# A nanobody interface with a bacterial rhodanese-like domain-containing protein

Target sequence: MAETISRQELQEAISAGDVIVVETLRAEHFQQGHLPGAIHIQYEAIADRAGELLPDKDAQIVTYCSNTACRNCEIAANQLAAMGYTNVRKYAEGKQDWEEAGLPLEVPAAVKEATR

Starting nanobody (VHH): DVQLVESGGGLVQAGGSLRLSCAASGFTLSSVAMFWGRQAPGKGREWVSGILGGTRYTAYASSVKGRFTISRDNAKNTLYLQMNNLKPEDTALYYCARVGWDEERGEDLLYWGQGTQVTVSS

The site on the target centred on Ile39, Leu53 and Pro55, bordered by the charged Arg49, Glu52 and Asp56. On one side, the target's Ile14 to Ile20 stretch, Ala59 and Gln60 faced the binder's CDR2 loop. On the other, the target's Ala27, Phe30, Gln31, His40 and C-terminal segment faced CDR3.

All structures and binding effects here were predicted by computer rather than measured in a laboratory. Residues are numbered sequentially along each chain, without an antibody numbering scheme. Each step mutated the running best binder, initially the starting nanobody, and was compared with it.

## The central patch and its flanks

Step 1 made F35I in CDR1, where Phe35 rested against the target's Pro55. With this mutation, the binder was predicted to grip more loosely than the running best, so Phe35 stayed. The variant could not be placed reliably on the target, leaving its contacts unknown. The shorter, branched isoleucine may have been a poor substitute for a flat ring against proline.

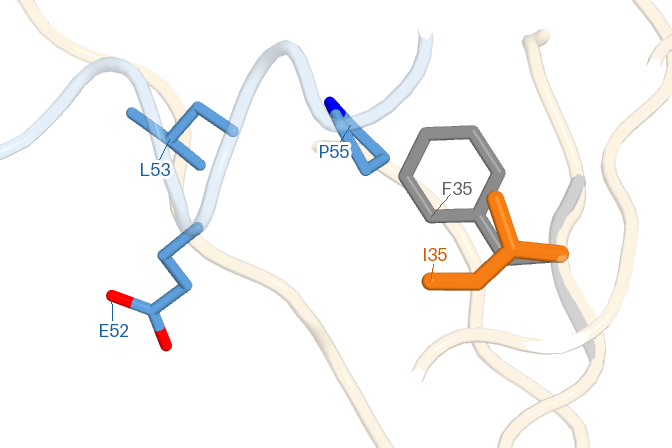
F35I laid onto the earlier design's pose, with the old side chain in gray, the new one in orange and target residues Glu52, Leu53 and Pro55 in blue. Dashes in these pictures mark polar contacts in a single prediction; the text follows the consensus of the predictions, so the two can differ.

Step 2 made G53H in CDR2, where Gly53 only grazed the target's Gly17. Versus the running best, this was predicted to be a far stronger binder, and it was carried forward. His53 lightly brushed the target's Ile14 and Gly17. Elsewhere, the binder's Leu52 and Trp101 gained contact with target Val19 and Ala110 respectively, while its Val99 left target Leu53. The histidine's own contacts did not explain so large a gain.

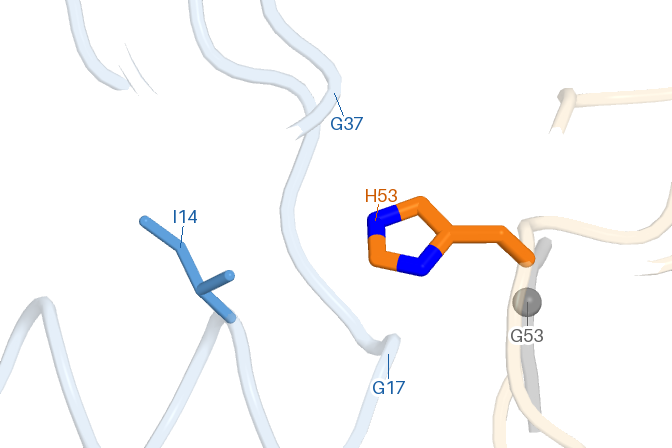
G53H with target residues Ile14, Gly17 and Gly37.

Step 3 tried L52I+G106R. The binder's Leu52 lay against target Asp18, Val19 and Ile20, and its Gly106 skimmed target Ala27 and His40. The predicted grip loosened greatly, and neither mutation was kept. In a shifted pose, Ile52 retained only Ile20, while Arg106 met target Ala27, formed a salt bridge with Glu28 and hydrogen-bonded to Gln31. The binder's Glu104 also approached the target's Glu113. Lost packing and charge repulsion may have outweighed the new bonds.

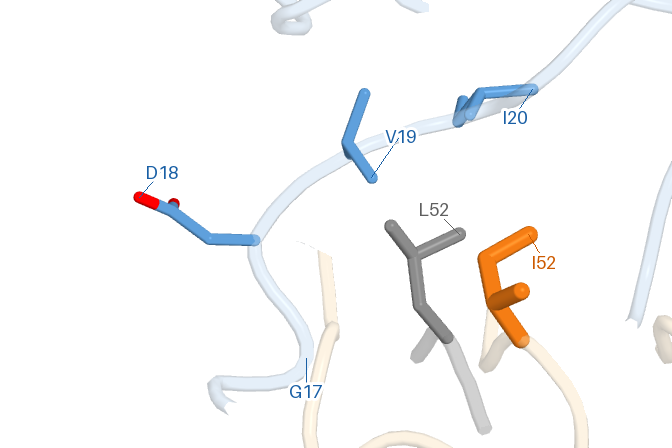
L52I with target residues Gly17, Asp18, Val19 and Ile20.

Step 4 made W101Y in CDR3. Trp101 sat among the target's Ala27, Phe30, Gln31, His40, Pro108 and Ala110, sharing a backbone hydrogen bond with Val111. The mutation was predicted to make the nanobody bind far worse and was dropped. No dependable pose emerged, but tyrosine's smaller ring plausibly covered this broad surface less well.

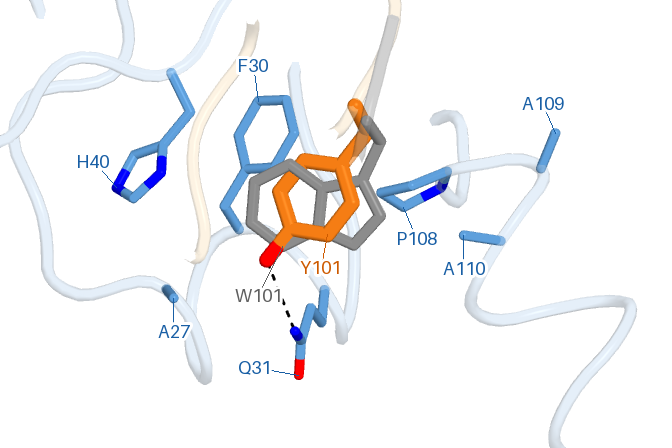
W101Y among target residues including Ala27, Phe30, His40 and Pro108.

Step 5 revisited F35I with His53 present, a background in which Phe35 only just reached the target's Leu53. It made for a far worse binder in the prediction, and Phe35 again remained. The variant's placement was uncertain, and the ring's faint contact did not account for the size of the loss.

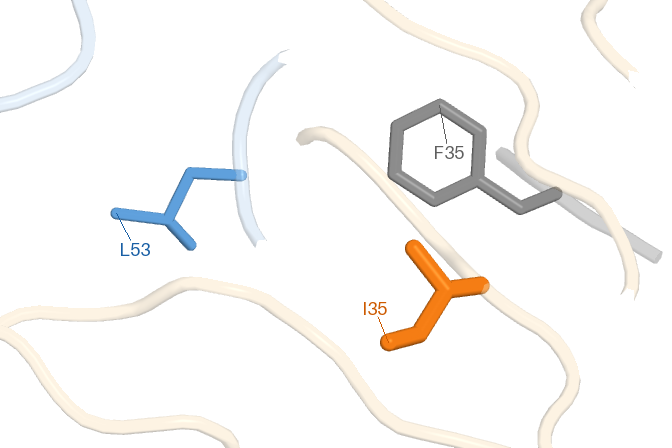
F35I beside target residue Leu53.

## CDR2 and the aromatic contacts

Step 6 tried L52Y+R56G. The binder's Leu52 still lay along target Asp18 to Ile20, while its Arg56 leaned on target Ala16. With both mutations in the sequence, predicted affinity was higher, and this became the running best. Tyr52 packed against the target's Ile20 and Ile39 and hydrogen-bonded to the backbone of its Leu53, while Gly56 grazed target Gly17.

The pose shifted, bringing the binder's His53, Thr55 and Tyr57 against target Gly37, Ile14 and Gly17 respectively. Contacts with target Val111 and a hydrogen bond to target Asp56 were lost. Tyrosine can cover nonpolar side chains while bonding through its hydroxyl, and glycine may have let the loop settle closer, but their contributions were not separated.

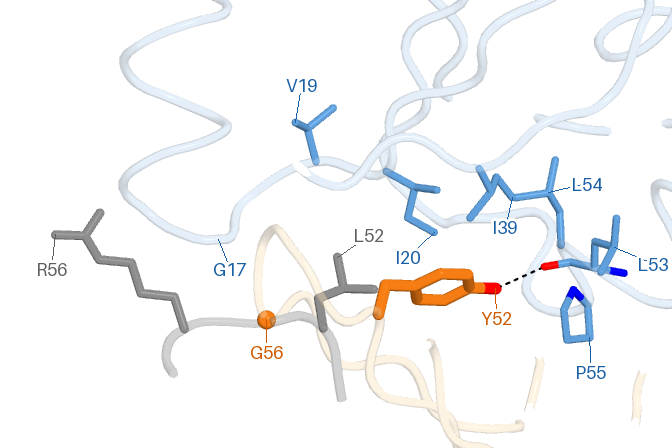
L52Y+R56G with target residues including Gly17, Ile20, Ile39 and Leu53.

Step 7 tried T55V+V99Y. The binder's Thr55 touched target Ile14 and Gly17 and hydrogen-bonded to the backbone of target Val19, while its Val99 brushed target Leu53. The variant was expected to grip more loosely than the running best and was set aside. Val55 met target Ser15 and Gly17 without that bond. Tyr99 reached target Ile39 and Leu53 and bonded to the His40 backbone. However, the binder's Phe35, Trp47 and Tyr57 lost contacts with target Pro55, Asp56 and Gln60 respectively, suggesting that the pair fitted at its neighbours' expense.

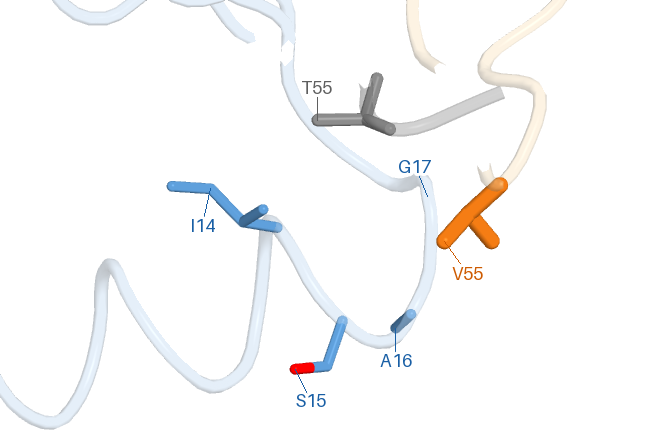
T55V, with the old binder laid onto the new pose, beside target residues Ile14 to Gly17.

Step 8 tried Y57W+G106S. The binder's Tyr57 spanned the target's Gly17 to Ile20 and Ala59 and hydrogen-bonded to the Gln60 backbone, while its Gly106 skimmed target Ala27 and His40. Versus the running best, this was computed to be a much weaker binder, and it was dropped. Trp57 touched target Asp18, Ala59 and Gln60 without the bond, and Ser106 added no contact. Although the binder's Trp101 regained its backbone bond to target Val111, a poorer fit at position 57 may have mattered more.

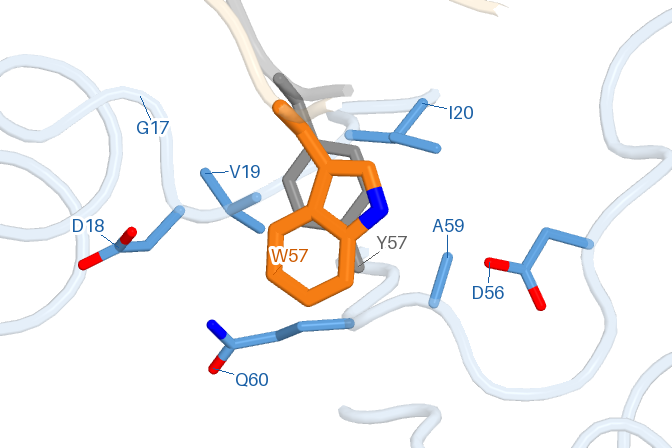
Y57W with target residues including Asp18, Ile20, Ala59 and Gln60.

Step 9 made F35Y, adding a hydroxyl to the ring that rested on the target's Pro55. The modelled grip loosened sharply, so the running best stood. Tyr35 kept that contact and hydrogen-bonded to the backbone of target Leu53, but the binder's Tyr52, Thr55 and Tyr57 came away from target Ile39, Ile14 and Gly17 respectively. Accommodating a polar group in this nonpolar patch probably cost more than the bond returned.

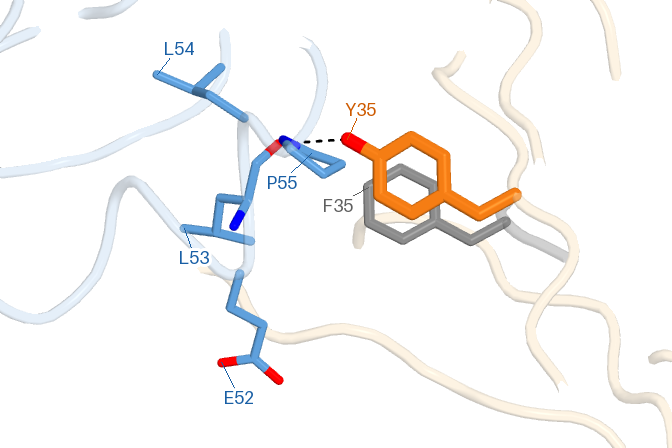
F35Y with target residues Glu52 to Pro55.

Step 10 revisited W101Y, with Trp101 now lying against the target's Ala27, Phe30, His40 and Pro108. The prediction had the nanobody binding worse, and tryptophan was retained. Tyr101 touched and hydrogen-bonded to target Gln31 but lost His40, and the binder's Tyr57 lost its bond to target Gln60. As in step 4, the larger ring seemed to suit this surface better.

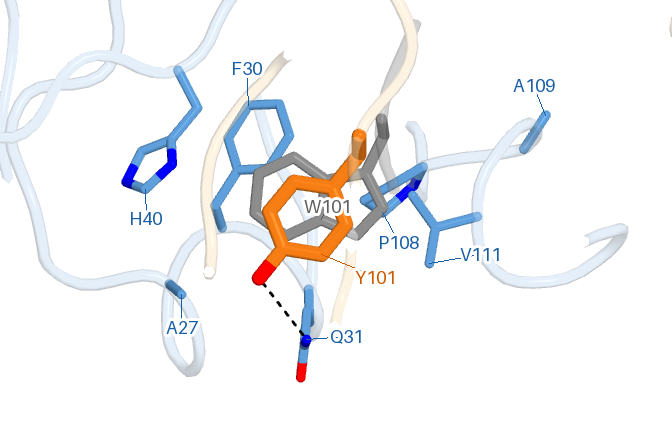
W101Y with target residues including Phe30, Gln31, His40 and Pro108.

## The rim of the interface

Step 11 made T55A, where Thr55 contacted the target's Ile14 and Gly17 and bonded to the backbone of its Val19. This made for a better predicted binder and became the running best. Ala55 only brushed target Ile14 to Gly17, so added contacts did not explain the gain. A small side chain may simply have sat more easily here, consistent with the result for the valine-containing pair in step 7.

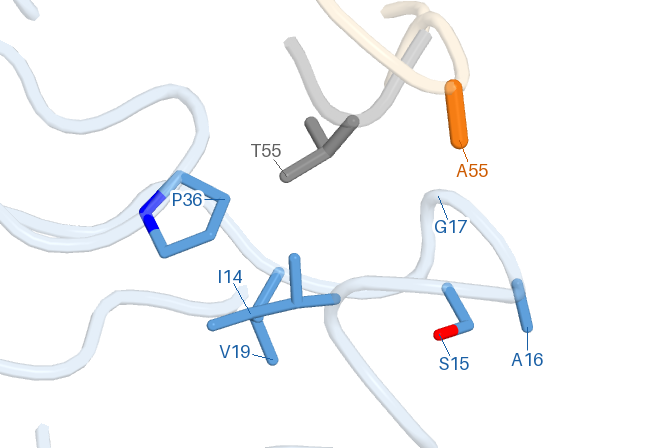
T55A with target residues Ile14 to Gly17, Val19 and Pro36.

Step 12 tried H53G+E103L. The binder's His53 lay against target Gly37 and hydrogen-bonded to target Glu106, while its Glu103 touched and hydrogen-bonded to target Gln31. With the pair in place, computed affinity was higher, and both were carried forward. Gly53 scarcely reached Gly37, Leu103 lay against Gln31, and the binder's Phe35 and Val99 closed onto target Leu53. That snugger centre may explain the gain, though neither mutation was tested alone. The histidine favored in step 2 had perhaps become dispensable once CDR2 changed and the pose moved.

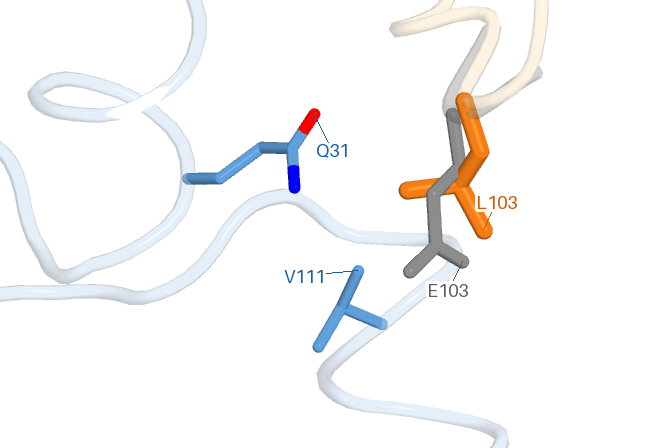
E103L with target residues Gln31 and Val111.

Step 13 made L29V in CDR1, where Leu29 had no lasting contact with the target. The variant was predicted to grip about as tightly as the running best and was not adopted. Val29 also stayed clear of the target, which was probably why shortening the side chain mattered little.

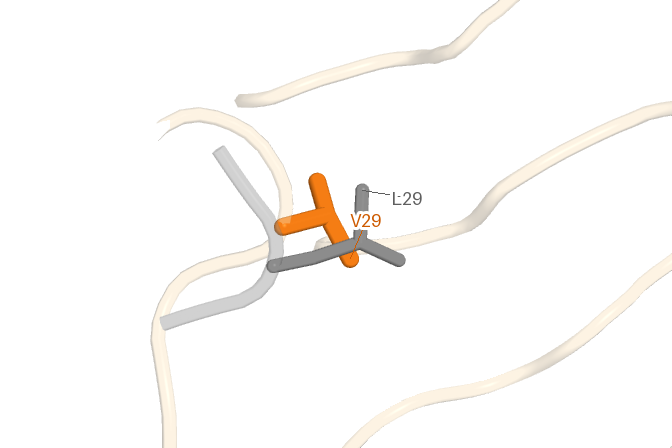
L29V, with no target residue close enough to be drawn.

Step 14 made G56T, where Gly56 grazed the target's Gly17. Versus the running best, the variant was predicted to be the weaker binder, so glycine stayed. Thr56 made the same faint contact, and the binder's Ala55 gained one with target Ser15. The contacts left the loss unexplained, though the loop may have preferred a backbone shape that glycine adopts more readily.

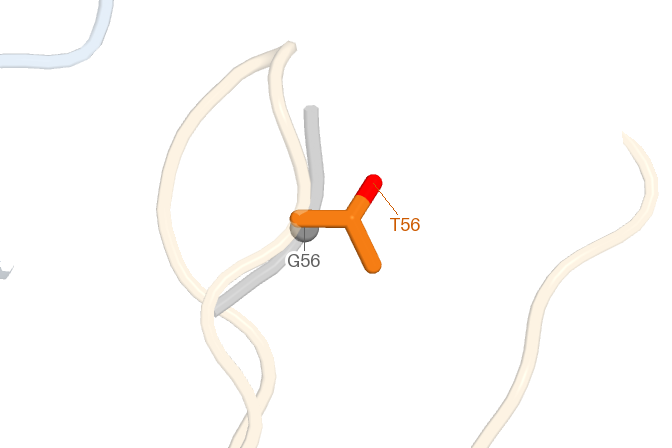
G56T, with no target residue near enough to appear.

## Contacts across the CDRs

Step 15 tried F35Q+V99S. The binder's Phe35 covered target Leu53 and Pro55, and its Val99 also pressed on Leu53. The predicted grip became far looser, and the pair was discarded. Gln35 kept Pro55 and hydrogen-bonded to the backbone of target Glu52, but Ser99 made no stable contact. The binder's Tyr52 also lost target Ile39 and its bond to Leu53. Together, the polar replacements probably dismantled the nonpolar cluster around that leucine.

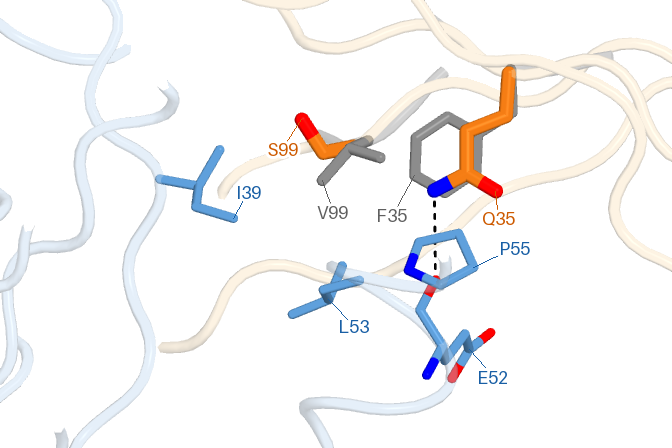
F35Q+V99S with target residues Ile39, Glu52, Leu53 and Pro55.

Step 16 tried Y57N+G106L. The binder's Tyr57 stretched across target Gly17 to Ile20, Ala59 and Gln60, bonding to the Gln60 backbone, while its Gly106 skimmed target Ala27 and His40. The mutations were modelled as making the nanobody bind far worse, and neither was kept. Asn57 retained only Gly17, and Leu106 merely brushed target Ala27, Glu28 and Gln31. The binder's Val99 and Asp108 also left target Leu53. Losing the ring's broad coverage was a likely cause, though replacing the glycine may have contributed.

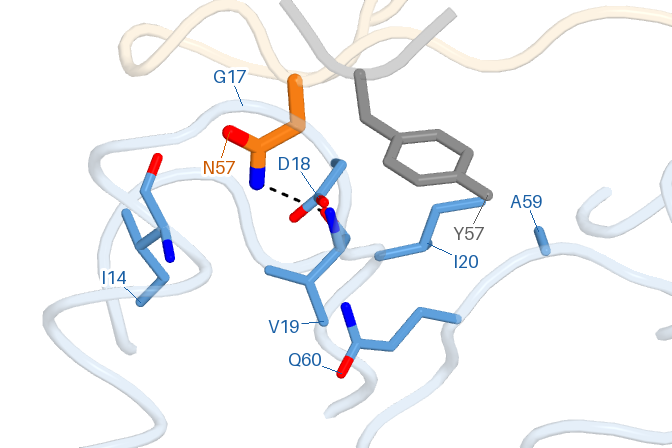
Y57N with target residues including Gly17 to Ile20, Ala59 and Gln60.

Step 17 tried S31T+L103I. The binder's Ser31 lightly touched target Ala109, and its Leu103 rested on target Gln31. The pair made for an essentially unchanged binder in the prediction, and the running best stood. Thr31 had no persistent contact, while Ile103 kept the one with Gln31, suggesting that these peripheral positions tolerated similar side chains.

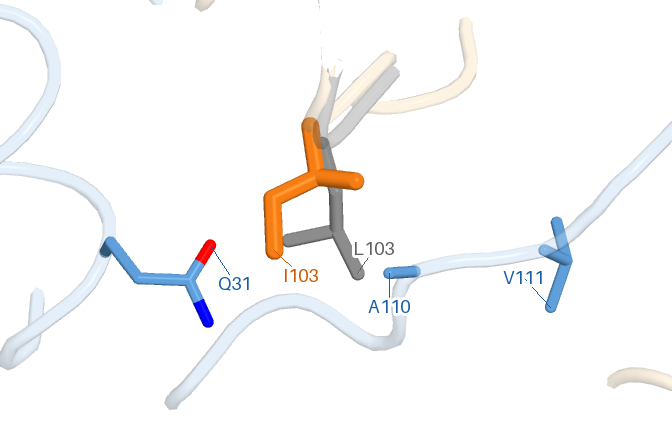
L103I with target residues Gln31, Ala110 and Val111.

## The whole interface

The best design overall came from step 12. It differed from the start by L52Y+T55A+R56G+E103L and was predicted to bind far better, with a confidently modelled interface.

Final sequence: DVQLVESGGGLVQAGGSLRLSCAASGFTLSSVAMFWGRQAPGKGREWVSGIYGGAGYTAYASSVKGRFTISRDNAKNTLYLQMNNLKPEDTALYYCARVGWDLERGEDLLYWGQGTQVTVSS

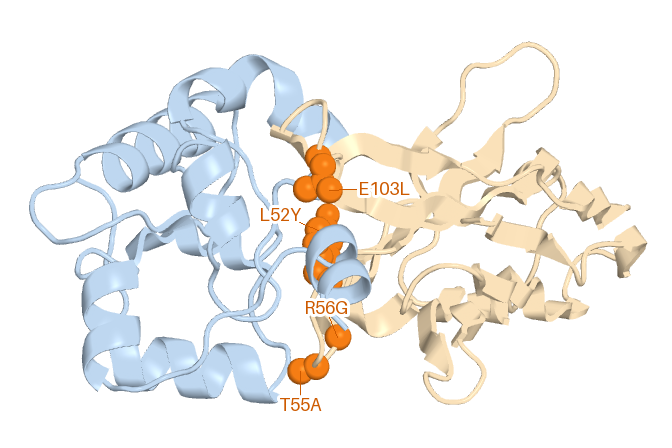
The final complex, with the target in pale blue, the binder in pale orange and the side chains that differ from the start as orange spheres.

Against this target, the predictions favored an interface carried by well-fitted aromatic side chains. At the centre, the binder's Phe35, Trp47 and Val99 gave nonpolar cover to target Leu53 and Pro55. In CDR2, Tyr52 bridged target Ile20 and Ile39, and Tyr57 lay along target Gly17 to Ile20, each also bonding to the target's backbone. In CDR3, Trp101 supplied a large ring for target Ala27, Phe30, His40 and Pro108. The binder's Glu107 formed a salt bridge with target Arg49, and its Asp108 bonded to target His40 and Arg49, though these residues, like Trp47, were never varied.

At the binder's rim, the predictions favored alanine at 55 and glycine at 56, and accepted leucine or isoleucine at 103. The preference at 53 appeared to depend on the surrounding sequence. Glycine was the safest choice at 106, although its replacements were only tested alongside other mutations.

The predictions argued against aliphatic or polar replacements for Phe35 and a smaller ring at 101, and, from paired mutations only, against replacing Tyr57 or Val99. Above all, they favored keeping the existing aromatic packing over trading it for an extra hydrogen bond or salt bridge.